The target is a TonB-dependent receptor plug domain-containing protein from a Gemmatimonadota bacterium.

Target sequence: MLTRAHSHLLVAAVLLATGCASSGESGPRRSRDVITSEELMEVPHSTVFDAVRALRPRWLQPRNMGSLRSQVQQTPRVYVDGQFRGDLVELSRYAPNEVEEIRYMNASDATTRFGTNHVAGAIIVTTRRR

Starting nanobody, numbered sequentially along the chain: QVQLQESGGGLVQPGGSLRLSCTASESISSLYSVGWYRQISGKERELVARIEIGSGSTDYSDSVKGRFTITRDNTKNTVYLQMNSLKRGDTAVYYCNALQLVGGYATLIWGQGTQVTVSS

Predicted structure:
Amino acid sequence: MLTRAHSHLLVAAVLLATGCASSGESGPRRSRDVITSEELMEVPHSTVFDAVRALRPRWLQPRNMGSLRSQVQQTPRVYVDGQFRGDLVELSRYAPNEVEEIRYMNASDATTRFGTNHVAGAIIVTTRRR
Amino acid sequence: QVQLQESGGGLVQPGGSLRLSCTASESISSLYSVGWYRQISGKERELVARIEIGSGSTDYSDSVKGRFTITRDNTKNTVYLQMNSLKRGDTAVYYCNALQLVGGYATLIWGQGTQVTVSS
């Protein structure tokens, strides 16, 4: 009876120590809506497109357009240093080491910032030379 | 995986015309967009023209508007770039590109490029 109680206490202590150490190191740099330059450098990728696909694949998901002008899906619109550049192909023009931050903006926020026609939101690239 | 094959590049005099072709190994109706990019020597690759396959919507860079026309032929799985009134500044390697949406994933596909040289 007493020996079983001591075994359970030892197992509990080990689990708690492990859990605490793991949760403390991933702060704001791991936000779902931001990829920082530090995160980009953790694993090599050839382009920003490859990095976004690996790190935030849901940013690249198309959305159905319900407008009378189009019956097709839209992908996020791409902005680089405040300038509209086009669709997701533009992310392949940049290497991760040229980038300070990549941000996703949902449809509501992108519409507020940039106007209509942002059903899939926007991807915003800030280069190190801003 | 879709493959793209470019053709139609070559040498042409200023004021001349060329038509580039980009043929896909599968139906282009499965692609989101097809476009032409070019790389002028010493510069970054830039958009020339793009067509969204479903809507037919087109985009052109300012430098080619009124001179270049992008079109598609779904029956031949081909996208064309008609280049008229060519200038020396249009000399570049032209790349075909496709954006494909498969199972909620975006995939980029590039051709090998074709040289266009505008020279007297």

All structures and binding outcomes here come from computation, not measurement.

The first step is L99M in the binder's CDR3, where leucine rests against target L88. Adding L99M is predicted to make binding weaker. The variant cannot be placed reliably on the target, so its contacts are unknown. Flexible methionine may fit less snugly than branched leucine. The starting design remains the running best.

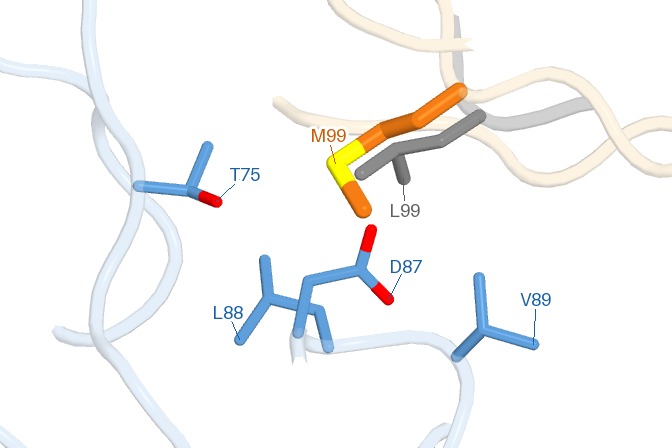
L99M near target T75, D87, L88 and V89, with the old side chain gray, the new one orange and target residues blue. These views use one predicted model apiece and draw its polar contacts as dashes; some don't hold up in repeat predictions, and the text doesn't count them.

Next comes Y32K/R50Y/N97D. In CDR1, Y32 lies against target Q74 and T75; in CDR2, R50 forms a salt bridge with target D87; in CDR3, N97 touches target V89. The mutant is expected to bind far less avidly than the running best and is dropped. Again there is no trustworthy pose. Removing a positive charge and adding a negative one near D87 could be costly, but no single mutation can be blamed.

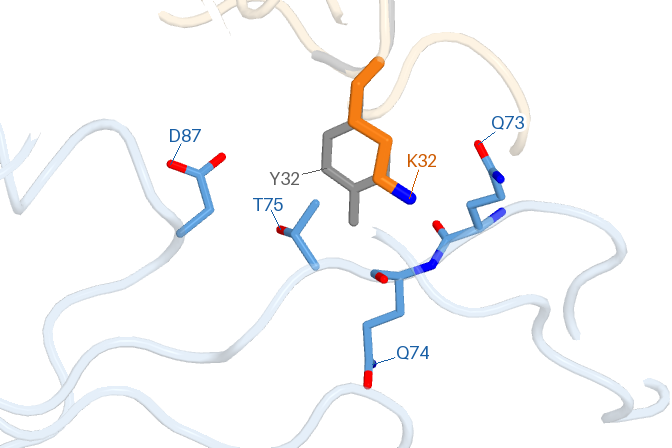
Y32K, with the variant laid onto the earlier design's pose, near target Q73, Q74, T75 and D87.

N97Y changes only the asparagine touching target V89. This variant is predicted to gain affinity and becomes the running best. Tyrosine keeps the V89 contact and hydrogen-bonds to target D87, while binder Y105 now meets target P57. The ring probably covers the hydrophobic valine better than a small amide does.

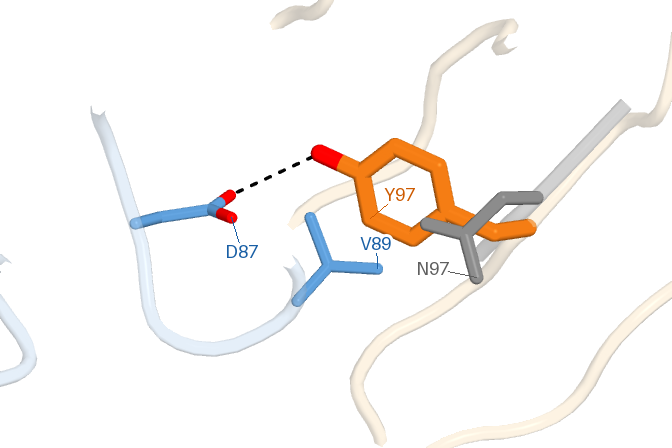
N97Y beside target D87 and V89.

L101F replaces a CDR3 leucine that now touches only target P62. Were the binder to take it on, the predicted result would be a large improvement in binding, so it is carried forward. Phenylalanine reaches both P62 and T75, suggesting that a broad ring fills this site better. Binder Y32 gains a hydrogen bond to the backbone of target Q73, and the backbone of binder A106 gains one to target R53. Binder S33 and Y97 lose theirs to target D87, so those bonds appear dispensable.

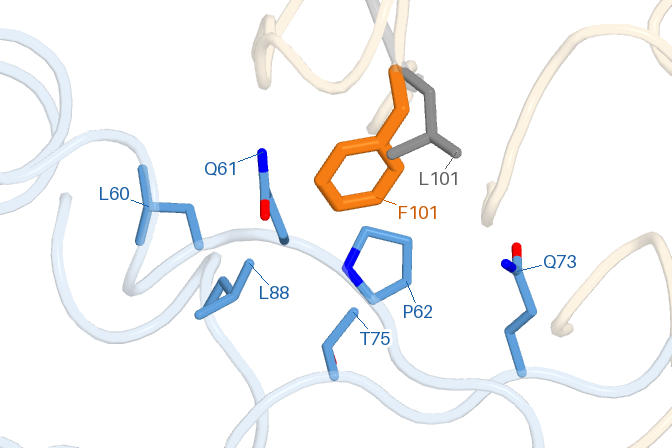
L101F among target L60, Q61, P62, Q73, T75 and L88.

D59S removes a CDR2 charge that has no lasting contact with the target. Adding it should make predicted binding no different. Serine makes no lasting contact either, which likely explains the indifference. The running best stands.

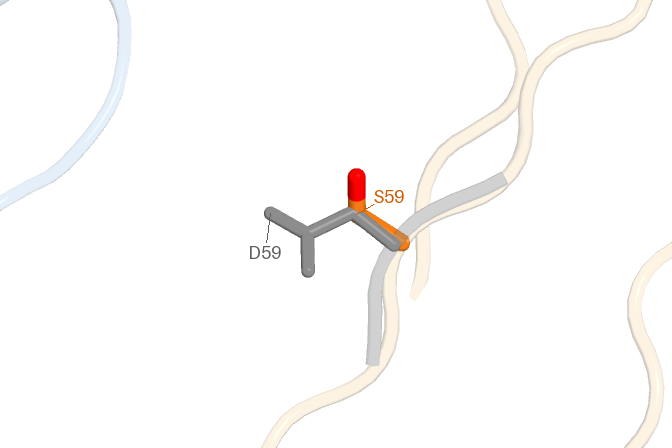
D59S, with no target residue close enough to draw.

V102R alters a CDR3 valine that also stays clear of the target. The mutant is expected to bind about as well as the running best and is not kept. Arginine finds no steady partner, so even a binding loop can hold a tolerant position.

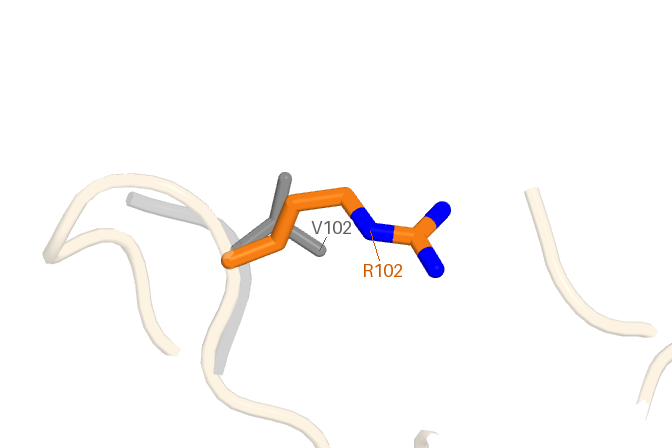
V102R, with no target residue near enough to show.

S55G removes a CDR2 side chain that leans on target V72. The variant is predicted to keep roughly the same affinity and is set aside. Glycine only grazes V72, which suggests that the serine contact is worth little.

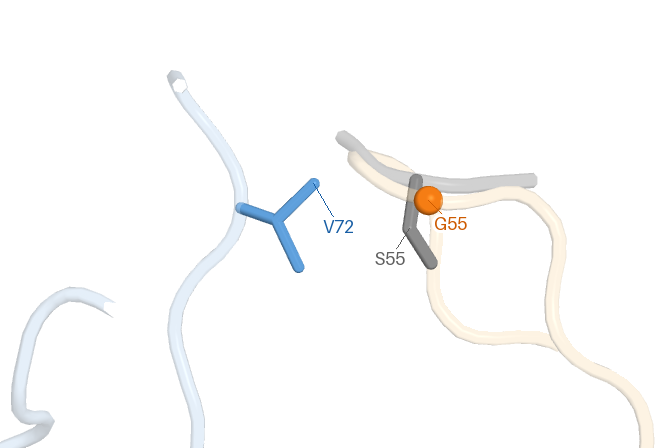
S55G next to target V72.

T107S trims a CDR3 threonine that just brushes target R53. With this mutation, the computed result is essentially no change in binding. Serine brushes R53 in the same way, so the methyl group seems unimportant. Threonine stays.

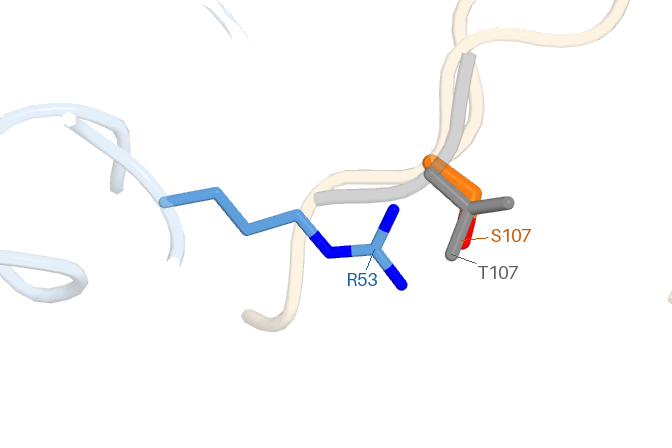
T107S next to target R53.

L108I rearranges a CDR3 side chain that sits against target F49 and V89. Adding L108I is predicted to make binding much weaker, and leucine is retained. Isoleucine still touches both residues, but binder L99 loses a contact with target F49. Target R77 also comes near binder R50, a like charge, and pairs with binder D59, while binder S33 regains its bond to target D87. The contacts alone do not explain so large a loss. Branching closer to the backbone may spoil the fit on this hydrophobic patch.

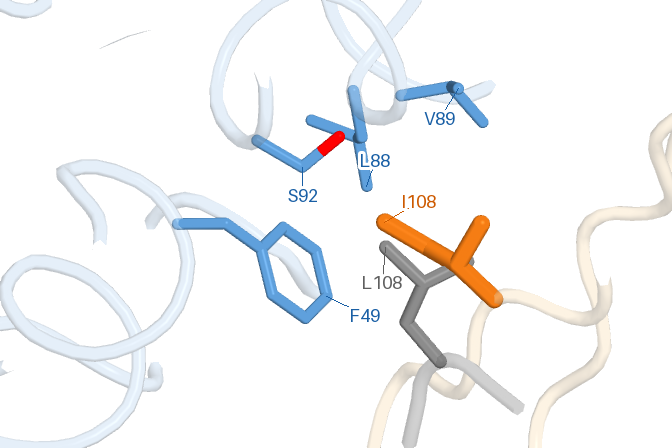
L108I near target F49, L88, V89 and S92.

The next step is R50K/D59S/F101Y. Binder R50 lies against target D87 and forms a salt bridge with it, D59 has no steady partner, and F101 touches target P62 and T75. The mutant is expected to bind more avidly and becomes the running best. Lysine keeps the salt bridge, and serine remains out of contact. Tyrosine touches target L60 and P62 and hydrogen-bonds to the L60 backbone, while binder L99 leaves target F49. Since D59S alone made little difference, the other mutations are the likelier causes, but this step cannot separate them.

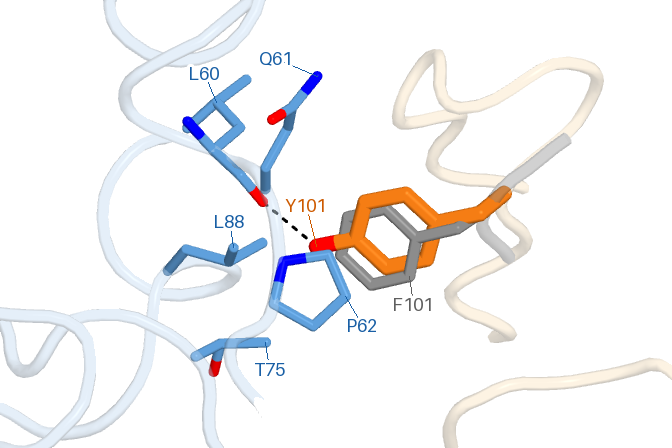
F101Y among target L60, Q61, P62, T75 and L88.

Y105H changes a CDR3 tyrosine resting on target R53 and P57. The variant is predicted to keep about the affinity of the running best, which stands. Histidine holds neither contact steadily, implying that these contacts add little.

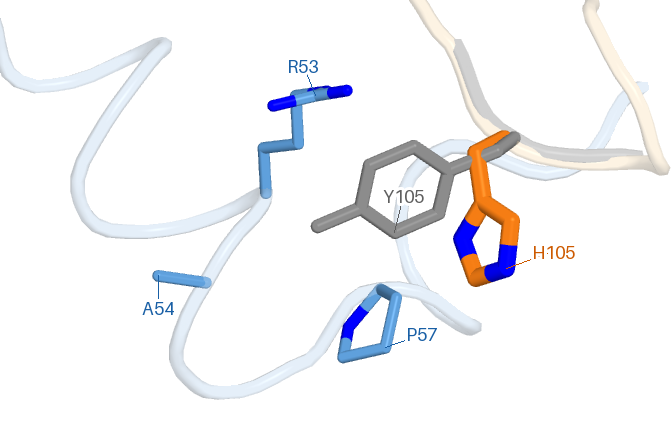
Y105H near target R53, A54 and P57.

Y32V/S55N/L108F spans all three CDRs. Binder Y32 touches target Q73 and T75 and bonds to the Q73 backbone, S55 meets target V72, and L108 meets target F49 and V89. Were the binder to take these on, the predicted result would be a large loss of binding, so they are discarded. Valine keeps only a Q73 contact, asparagine stays on V72, and phenylalanine adds target L88. The pose shifts: binder L99 leaves L88, and binder A106 loses target R53 and L60. The bulkier ring may displace CDR3, although the lost Y32 hydrogen bond could matter as much.

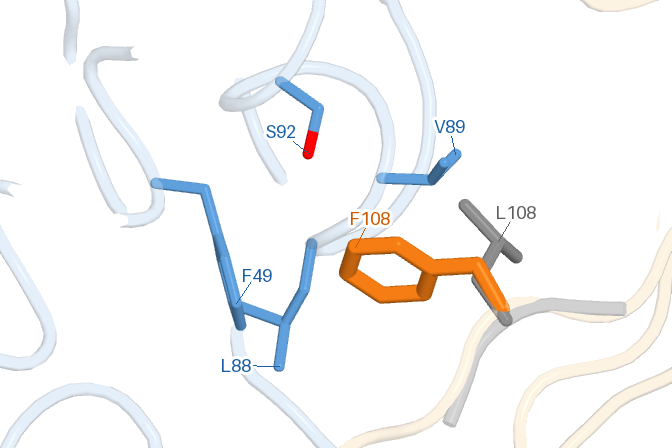
L108F, with the old binder laid onto the new pose, near target F49, L88, V89 and S92.

Y105T returns to the tyrosine on target R53 and P57. Adding it should leave predicted binding about the same, and it is not adopted. Threonine touches only R53. Together with the histidine result, this suggests that the position does not need a large ring.

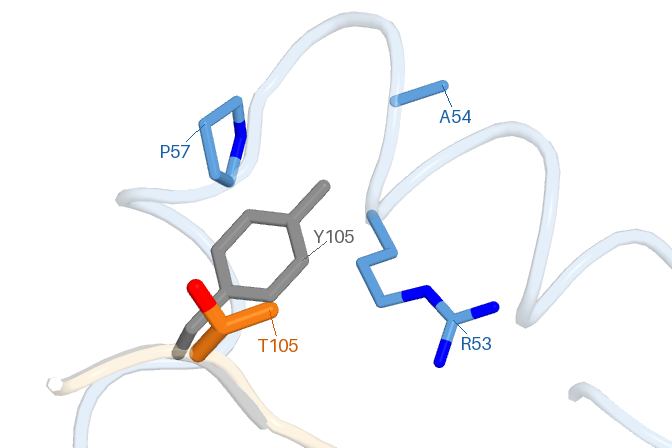
Y105T near target R53, A54 and P57.

Y97M replaces the binder ring lying on target V89. The mutant is expected to bind less avidly than the running best, so tyrosine stays. Methionine makes no steady contact. Binder Y37 loses its hydrogen bond and packing with target E90, and binder L99 loses target L88, though binder A106 reaches target F49. Since tyrosine outperforms both asparagine and methionine, its rigid ring may help seat the neighboring residues.

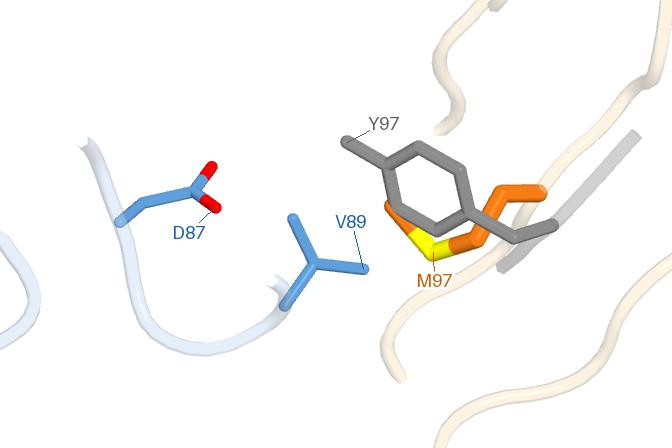
Y97M beside target D87 and V89.

S55I/L99V/L108V alters binder residues that touch target V72, target L88, and target F49 and V89, respectively. The variant is predicted to lose a great deal of affinity and is dropped. I55 scarcely reaches V72, and V99 gives up L88 and only skims target D87 and V89. V108 keeps both partners, but binder A106 loses target R53 and L60. Shortening two leucines plausibly loosens the hydrophobic center, though the individual effects are unresolved.

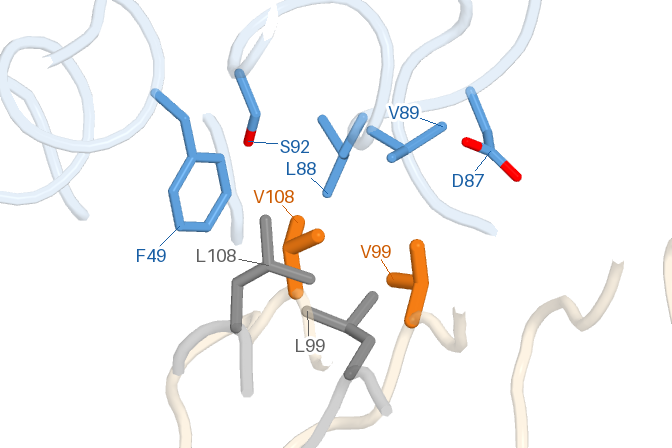
L108V and L99V near target F49, D87, L88, V89 and S92.

K50R restores arginine in place of the binder lysine paired with target D87. With this reversal, the computed result is a loss of binding, so lysine stays. Arginine keeps the salt bridge and also lies against D87, and binder L99 regains target F49. However, binder Y37 no longer packs against target E90, and binder A106 loses its bond to target R53. Slimmer lysine may supply the charge while letting the rest of the binder settle better. This isolates a benefit from the earlier R50K.

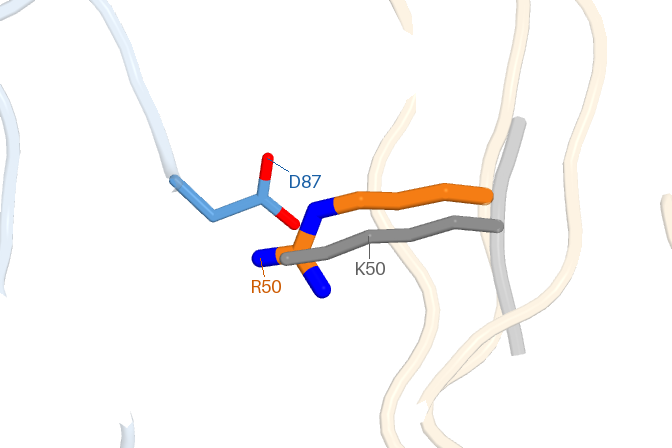
K50R next to target D87.

Y101H changes the tyrosine that touches target L60 and P62 and bonds to the L60 backbone. Adding it is predicted to make binding much weaker, and the running best stands. Histidine keeps only P62, and the pose shifts. Binder Y32 and A106 lose their bonds to target Q73 and R53, while binder S33 and Y97 regain theirs to target D87. The smaller, more polar ring seems unable to fill the site.

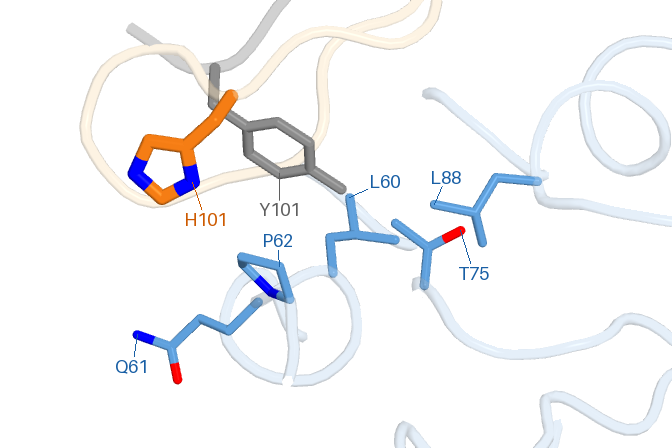
Y101H among target L60, Q61, P62, T75 and L88.

Y101L puts the original leucine in place of that same tyrosine on target L60 and P62. The mutant is expected to bind far less avidly and is not kept. Leucine reaches only P62, binder L99 trades target L88 for F49 and V89, and binder E44 loses its salt bridge with target R93. Across the residues tried here, a large aromatic ring appears to matter more than hydrophobicity alone.

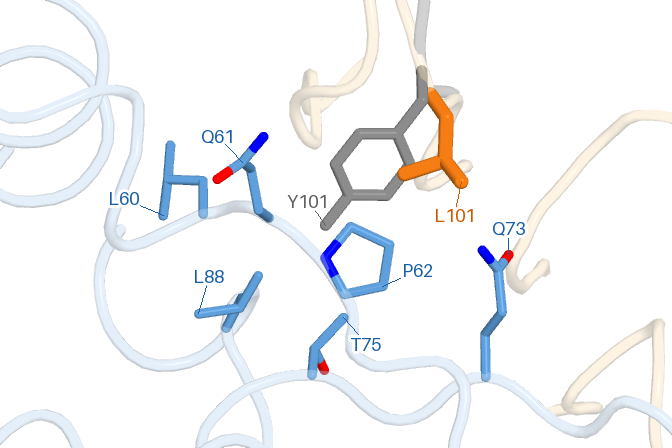
Y101L among target L60, Q61, P62, Q73, T75 and L88.

The best design overall carries R50K/D59S/N97Y/L101Y. It has a confidently modelled interface and is predicted to bind far better than the starting nanobody.

Final sequence: QVQLQESGGGLVQPGGSLRLSCTASESISSLYSVGWYRQISGKERELVAKIEIGSGSTSYSDSVKGRFTITRDNTKNTVYLQMNSLKRGDTAVYYCYALQYVGGYATLIWGQGTQVTVSS

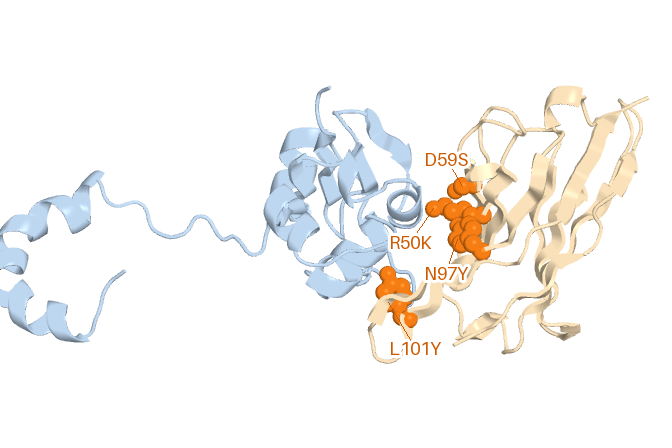
The whole final complex, with the target pale blue, the binder pale orange and the side chains that differ from the start as orange spheres.

The predictions favor a binder that covers the target's hydrophobic residues with closely fitting CDR3 side chains. Position 101 wants a large aromatic ring by target P62, with tyrosine also bonding to the L60 backbone. Position 97 favors tyrosine over target V89. Leucine does best among the residues tried at 99, against target L88, and at 108, against target F49 and V89. At 50, lysine is preferred to arginine as the partner for target D87.

Around these, the favored design keeps binder Y32 on target Q73 and T75, and the backbone of binder A106 bonded to target R53. Its framework contacts, never mutated here, place Y37 on target V89 and E90, W110 on V89, and E44 and the R45 backbone on target R93. Binder positions 55, 59, 102, 105 and 107 tolerate the single mutations tried. The predictions argue against leucine or histidine at 101, methionine at 97 or 99, and even so conservative a swap as isoleucine at 108.